The target is a Fur family transcriptional regulator from Streptomycetaceae, possibly a single domain of it, and the binder is a nanobody.

Target sequence: MIQRLRDVGLRVTGPRLEVLRVLSSGEHLDVEAITNAARDRLGTLTSQAVYDMLRHFLDTGLVTKFDRPGWPAVFEIGDTPHQHALCVTCGQVVNISVTPEEIPRKRLRGWNLDSVEITFKGDCPDCR

Starting nanobody: EVQLVESGGGLVQAGGSLRLSCVASGIIDKKAGRAWYRQPPGNERDWVATISIKGTLYADSVKGRFTVSRDNAKNTLYLQMNSLEPEDTATYYCWDVKLEIWGQGTLVTVSS

In silico complex, binder last:
Amino acid sequence: MIQRLRDVGLRVTGPRLEVLRVLSSGEHLDVEAITNAARDRLGTLTSQAVYDMLRHFLDTGLVTKFDRPGWPAVFEIGDTPHQHALCVTCGQVVNISVTPEEIPRKRLRGWNLDSVEITFKGDCPDCR
Amino acid sequence: EVQLVESGGGLVQAGGSLRLSCVASGIIDKKAGRAWYRQPPGNERDWVATISIKGTLYADSVKGRFTVSRDNAKNTLYLQMNSLEPEDTATYYCWDVKLEIWGQGTLVTVSS
């Protein structure tokens, strides 16, 4: 984590390291969950401070954001692109690996298409 | 087929309270997440609160002042708004996560 902060030109601070450590579990966490988990070790930490750190991490690609209509956005470490499944009952998000061969290529006249995002929606095992 | 209808909006003085209702007409999945959003005049629609089987979540700006609840027997979602501020002035919408539908909205105006 220290070297990853330096590689993107961000100062290494205790709060930044702790937020990145919390996200390294591979979970998708909203700002409140990140703040509560980081506060357990840091003592004091505001959600505004976490939001400000996440903005810098988003700008550098260290973290990615996934919007959930009807719930707060969640954040994860931005290592590798992947797709998501969303539980429409409880808001749980999990990663789904999709190979390039599983993604159909499309042409749209006049467009230069650079990426595709797929979200699977349904009920998680706990909500089915 | 399914419609969401918000009600309970109106004009209120700062510091006052209002209770909004969102009634679903038709068959809905009672376990699906439901949310309140608001759109201040001239601004984008902002998330306010969500209720799901895992509990309730609130935007920081309303936490401690607003309470979301639901009555599944009446297919009704509620938003209790206390300690209202002029910044809470907006059209309030409900949203069903599974059906991905909006209500028509109810206007709340908070005067100083």

The site centers on two target loops, Pro69 to Pro72 and Val88 to Cys90, flanked by Lys121, Asp123 and Cys127, with helical Glu32 and Ser47 also within reach. Residues are numbered sequentially along each chain, without an antibody numbering scheme. Every structure and binding effect described here is a computational prediction, not a measurement. Each mutant is compared with the parent, the best design up to that point.

The first mutant, p.Ala32Glu/p.Lys54Trp/p.Val97Trp in the binder, is predicted to weaken binding. In the parent, Ala32 grazes target Val88 and Thr89, Lys54 lies against target Cys90, and Val97 meets target Trp71 and Val88. The mutant has no reliable pose. Added bulk may crowd the interface, but no single change can be blamed.

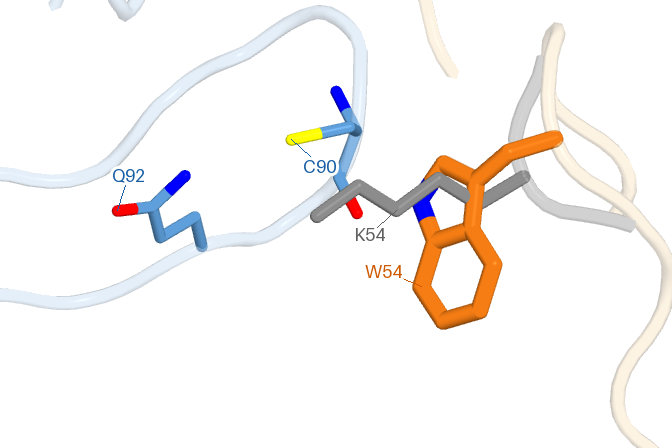
Binder p.Lys54Trp is overlaid on the parent's pose near target Cys90 and Gln92, with the old side chain gray, the new one orange and target residues blue. These views use one predicted model apiece and draw its polar contacts as dashes; the text goes by what most predictions agree on, which may be fewer bonds.

Computed for p.Lys31Arg/p.Thr50Asn/p.Ile53Val: tighter binding. Arg31 in CDR1 keeps the hydrogen bond to the target Cys127 backbone and adds a salt bridge to Asp123. In CDR2, Asn50 retains its bond to the target Gly70 backbone and gains one to Trp71, while Val53, still beside target Thr89, trades Cys127 for Cys90. Framework Trp47 also engages Gly70 and Trp71. The added polar contacts plausibly help, and all three changes carry forward.

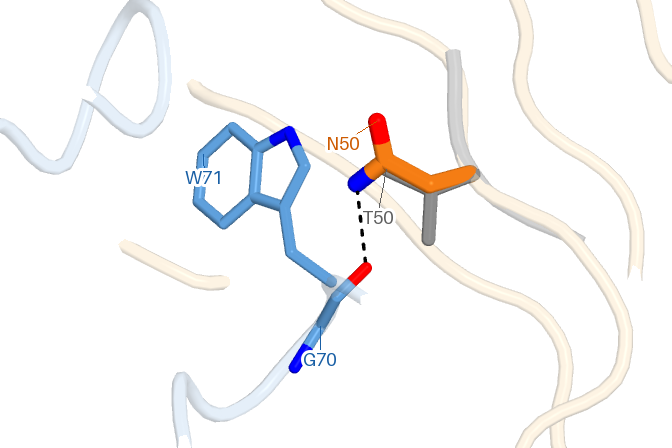
Binder p.Thr50Asn is shown beside target Gly70 and Trp71.

On this prediction, p.Gly33Ala/p.Trp95Met would make binding stronger. Position 33 in CDR1 gives up a backbone hydrogen bond with target Val88 and instead touches Trp71. In CDR3, Met95 preserves the contact with target Pro69, which Val97 now reaches too. A closer nonpolar fit may outweigh the losses, which include Asn50's bond to Trp71 and Lys98's contact with Val88. This mutant becomes the parent.

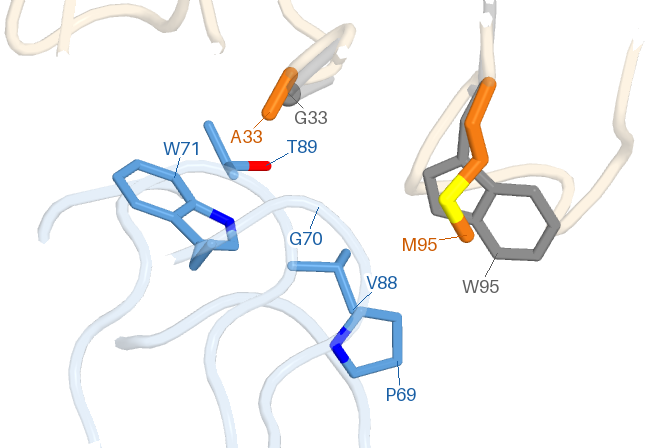
Binder p.Gly33Ala/p.Trp95Met is shown with target Pro69, Gly70, Trp71, Val88 and Thr89.

The double reversion p.Asn50Thr/p.Met95Trp is expected to weaken binding. Thr50 still bonds to target Gly70 and Trp95 still meets Pro69, but binder Trp47 loses Gly70 and Val97 loses Pro69. The parent's pair seems to let its neighbors sit better against this loop, so it stays.

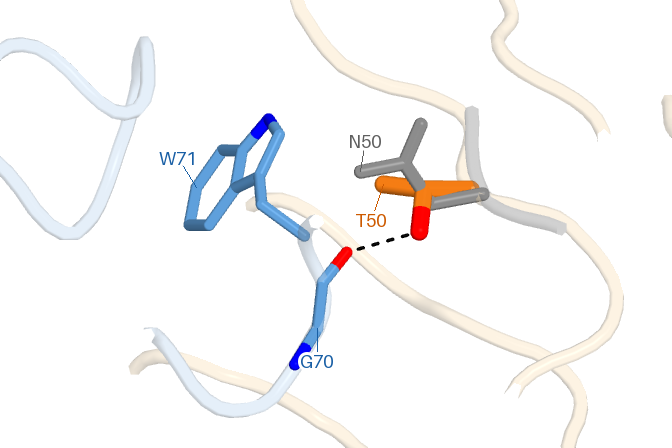
Binder p.Asn50Thr is shown beside target Gly70 and Trp71.

For p.Asn50Tyr/p.Lys98Ile, computed binding is much weaker. The changes replace a small amide bonded to target Gly70 with a large ring, and remove a positive charge near target Asp123. Either could be costly, and no dependable pose emerges to distinguish them.

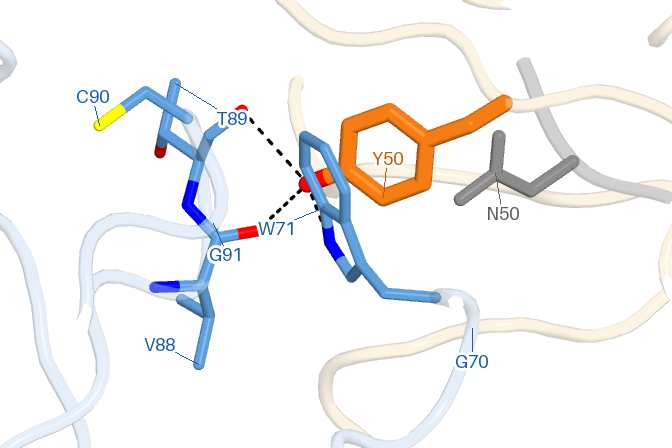
Binder p.Asn50Tyr is shown with target Gly70, Trp71 and Val88 to Gly91.

On this prediction, p.Val97Asp would make binding far weaker. Val97 in CDR3 nestles among target Pro69, Gly70 and Val88, and with aspartate the complex cannot be modelled with confidence. The likely reason is that a carboxylate would shed water here without finding a compensating charge.

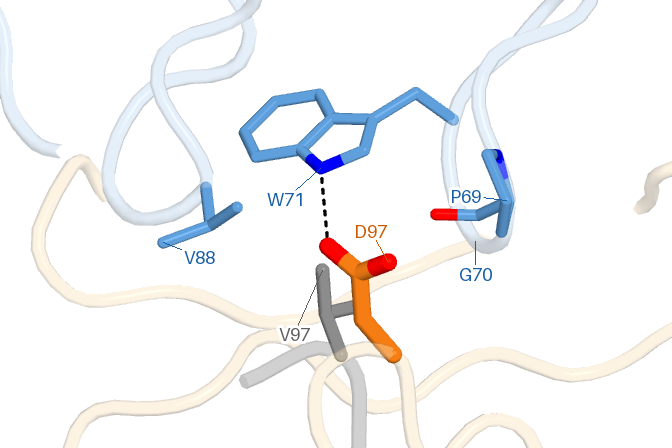
Binder p.Val97Asp is shown with target Pro69, Gly70, Trp71 and Val88.

The mutant p.Arg31Met/p.Asn50Ala is predicted to weaken binding. Met31 only brushes target Thr89, forfeiting arginine's links to Asp123 and Cys127. Ala50 touches target Trp71 but has no side-chain group to bond with Gly70, and binder Val53 slips off Cys90. The lost polar anchors probably account for the decline.

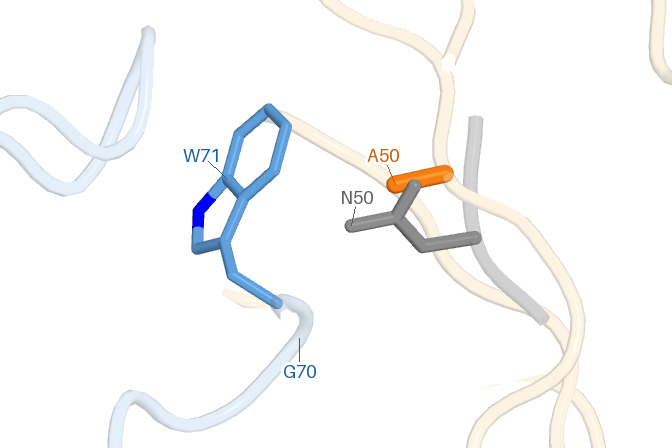
Binder p.Asn50Ala is shown beside target Gly70 and Trp71.

Computed for p.Ala33Gly/p.Lys54Leu: much weaker binding. The parent's Ala33 rests against target Trp71 and its Lys54 against Cys90, whereas the mutant yields no trustworthy pose. Since the starting design docks with Gly33, suspicion falls on losing Lys54, although that change is not isolated.

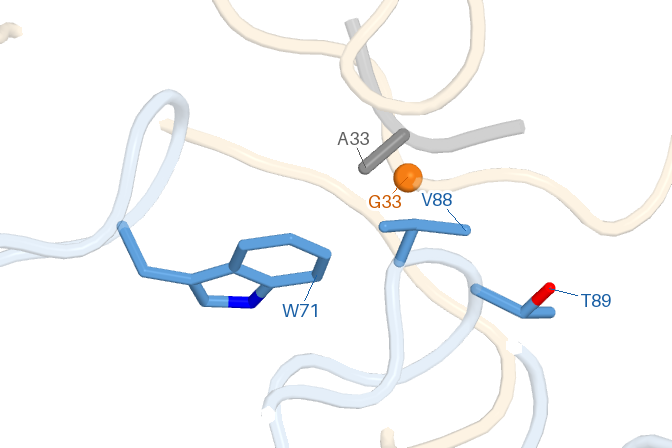
Binder p.Ala33Gly is shown with target Trp71, Val88 and Thr89.

On this prediction, p.Ala33Leu/p.Val53Arg would make binding weaker. Leu33 reaches target Gly70 as well as Trp71, and Arg53 keeps Thr89 while exchanging Cys90 for a hydrogen bond to the Cys127 backbone. The contacts do not explain the result, and the smaller residues stay.

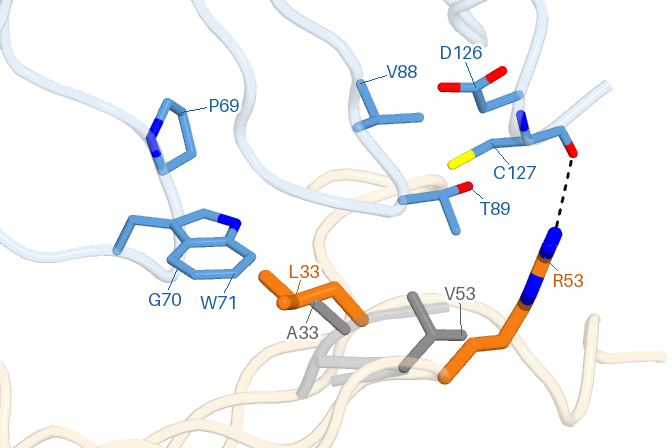
Binder p.Ala33Leu/p.Val53Arg is shown with target residues including Gly70, Trp71, Thr89 and Cys127.

The CDR2 change p.Leu57Ile is expected to leave binding about as it is. Both isomers lie against target Trp71 and Pro72, so branching seems to matter little here. Binder Lys98 regains contact with target Val88 without evident benefit, and the parent is retained.

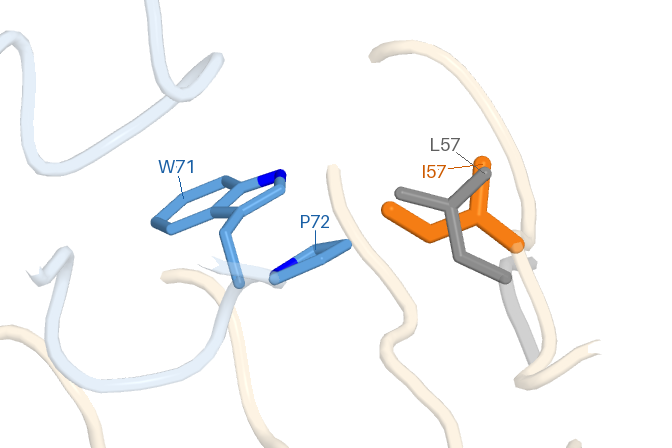
Binder p.Leu57Ile is shown beside target Trp71 and Pro72.

For p.Lys98Arg, computed binding is tighter. Lysine at this CDR3 position only skims target Val88 and Asp123. Arginine lies along Val88, hydrogen-bonds to Thr89 and forms a salt bridge with Asp123. The charge is unchanged, so the gain probably reflects the reach and multiple donors of the guanidinium group. Arg98 carries forward.

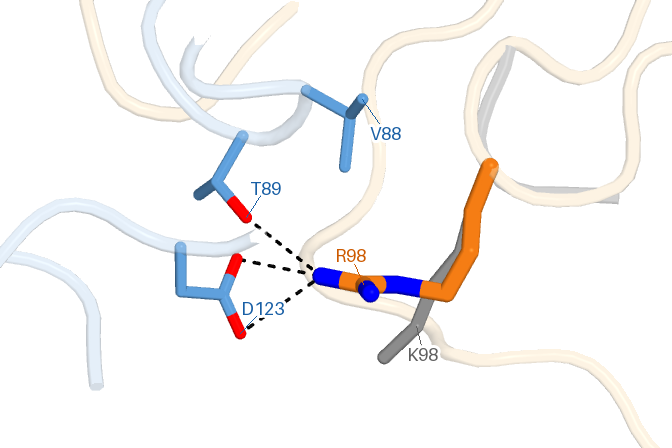
Binder p.Lys98Arg is shown with target Val88, Thr89 and Asp123.

On this prediction, p.Leu57Met/p.Glu100Asp would make binding essentially no different. Met57 covers target Trp71 and Pro72 as leucine does, and the shorter Asp100 in CDR3 still pairs with target Lys121. Each change preserves the local chemistry, and neither is adopted.

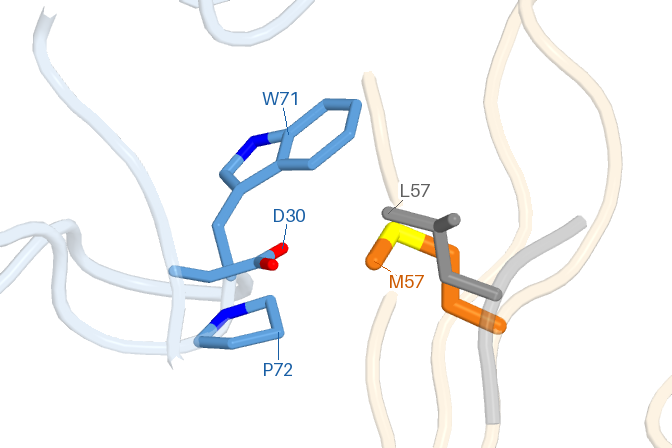
Binder p.Leu57Met is shown with target Asp30, Trp71 and Pro72.

The mutant p.Asn50Ser/p.Leu57Asp/p.Val97Gln is predicted to weaken binding greatly. It shortens the side chain bonded to target Gly70 and puts polar groups where hydrocarbon meets target Trp71, Pro72 and Val88. No convincing pose results. This agrees with a nonpolar preference at position 97, though the other changes may contribute.

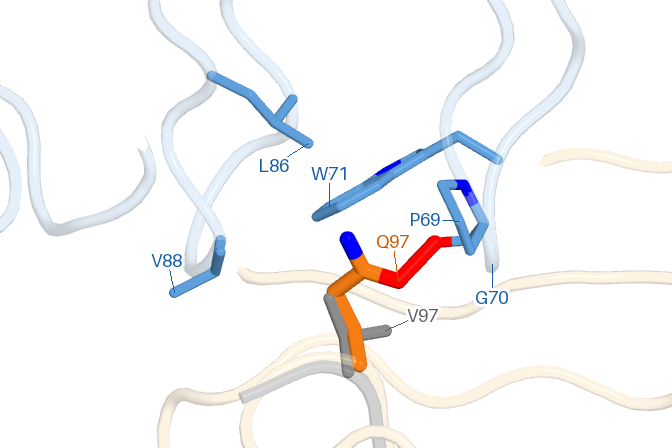
Binder p.Val97Gln is shown with target Pro69, Gly70, Trp71, Leu86 and Val88.

Computed for p.Arg31Tyr/p.Asn50Tyr/p.Leu57Tyr: far weaker binding. Tyr50 trades the bond to target Gly70 for bonds to Trp71 and the backbones of Val88 and Thr89. However, Tyr31 loses target Asp123 and Cys127, Tyr57 loses Pro72, binder Ala33 and Ser52 leave Trp71, and Trp47 leaves Gly70. One well-connected ring apparently cannot offset the disruption around it.

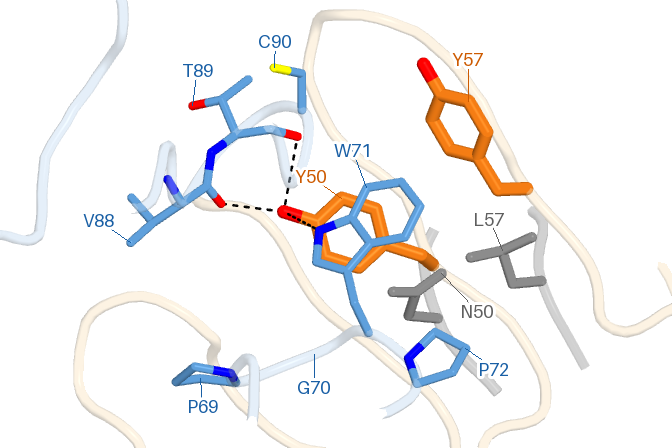
Binder p.Asn50Tyr/p.Leu57Tyr is shown with target Pro69 to Pro72 and Val88 to Cys90.

On this prediction, p.Ala32Arg/p.Leu99Ala would make binding stronger. Ala32 in CDR1 only grazes target Val88, Leu99 in CDR3 has no lasting contact, and neither replacement touches the target consistently. Binder Val97 gains Trp71 and Glu100 gains Pro69, while Arg31 loses its salt bridge and Leu57 its contacts. The effect may be indirect, through loop shape, as the contacts offer no clear explanation. Both changes are kept.

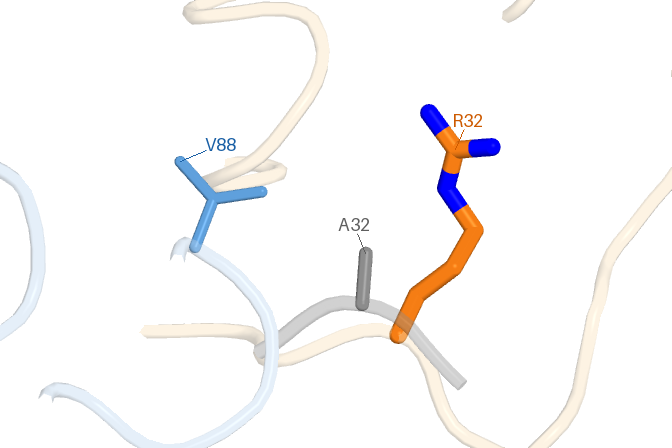
Binder p.Ala32Arg is shown near target Val88.

The mutant p.Arg31Leu/p.Arg98Leu is expected to weaken binding sharply. Leu31 loses the bond to target Cys127. Leu98 keeps target Val88 but cannot bond to Thr89 or pair with Asp123, suggesting that nonpolar contact alone is insufficient on this side of the site. The parent stands.

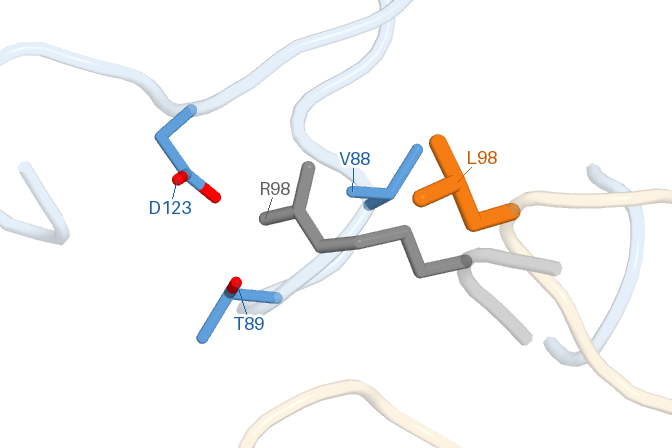
Binder p.Arg98Leu is shown with target Val88, Thr89 and Asp123.

The best design overall is therefore p.Lys31Arg/p.Ala32Arg/p.Gly33Ala/p.Thr50Asn/p.Ile53Val/p.Trp95Met/p.Lys98Arg/p.Leu99Ala. It is predicted to bind far better than the starting nanobody, with moderate confidence in the modelled interface.

Final nanobody: EVQLVESGGGLVQAGGSLRLSCVASGIIDKRRARAWYRQPPGNERDWVANISVKGTLYADSVKGRFTVSRDNAKNTLYLQMNSLEPEDTATYYCMDVRAEIWGQGTLVTVSS

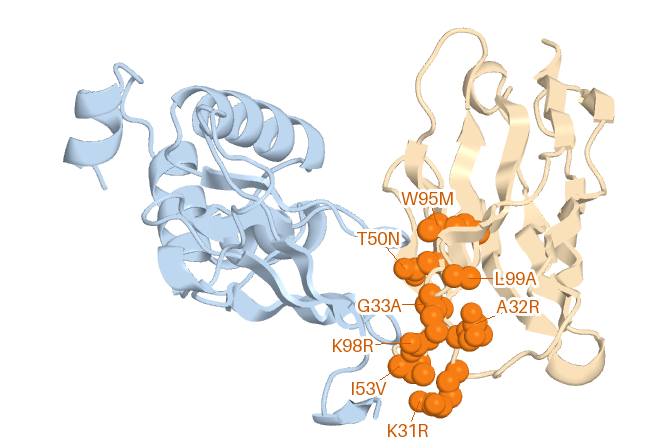
The final complex is shown with the target pale blue, the binder pale orange and side chains that differ from the start as orange spheres.

For the target's Pro69 to Pro72 loop, the predictions favor modest nonpolar side chains at binder Ala33, Met95 and Val97, with Tyr37, Trp47 and Asn50 hydrogen-bonding to the Gly70 backbone. Toward target Thr89, Asp123 and Cys127, they favor long, positively charged donors, most clearly Arg98 and probably Arg31. Binder Val53 and Lys54 cover target Cys90, while an acid at position 100 pairs with target Lys121, and framework Asp60 and Lys63 hold target Ser47 and Glu32, respectively. Position 57 tolerates leucine, isoleucine or methionine.

The clearest thing to avoid is a negative charge at position 97. On evidence from combined changes, the predictions also disfavor tyrosine at 50, replacing Lys54 with a hydrophobic residue, enlarging 33 and 53 together, and removing the positive charge at 31 or 98.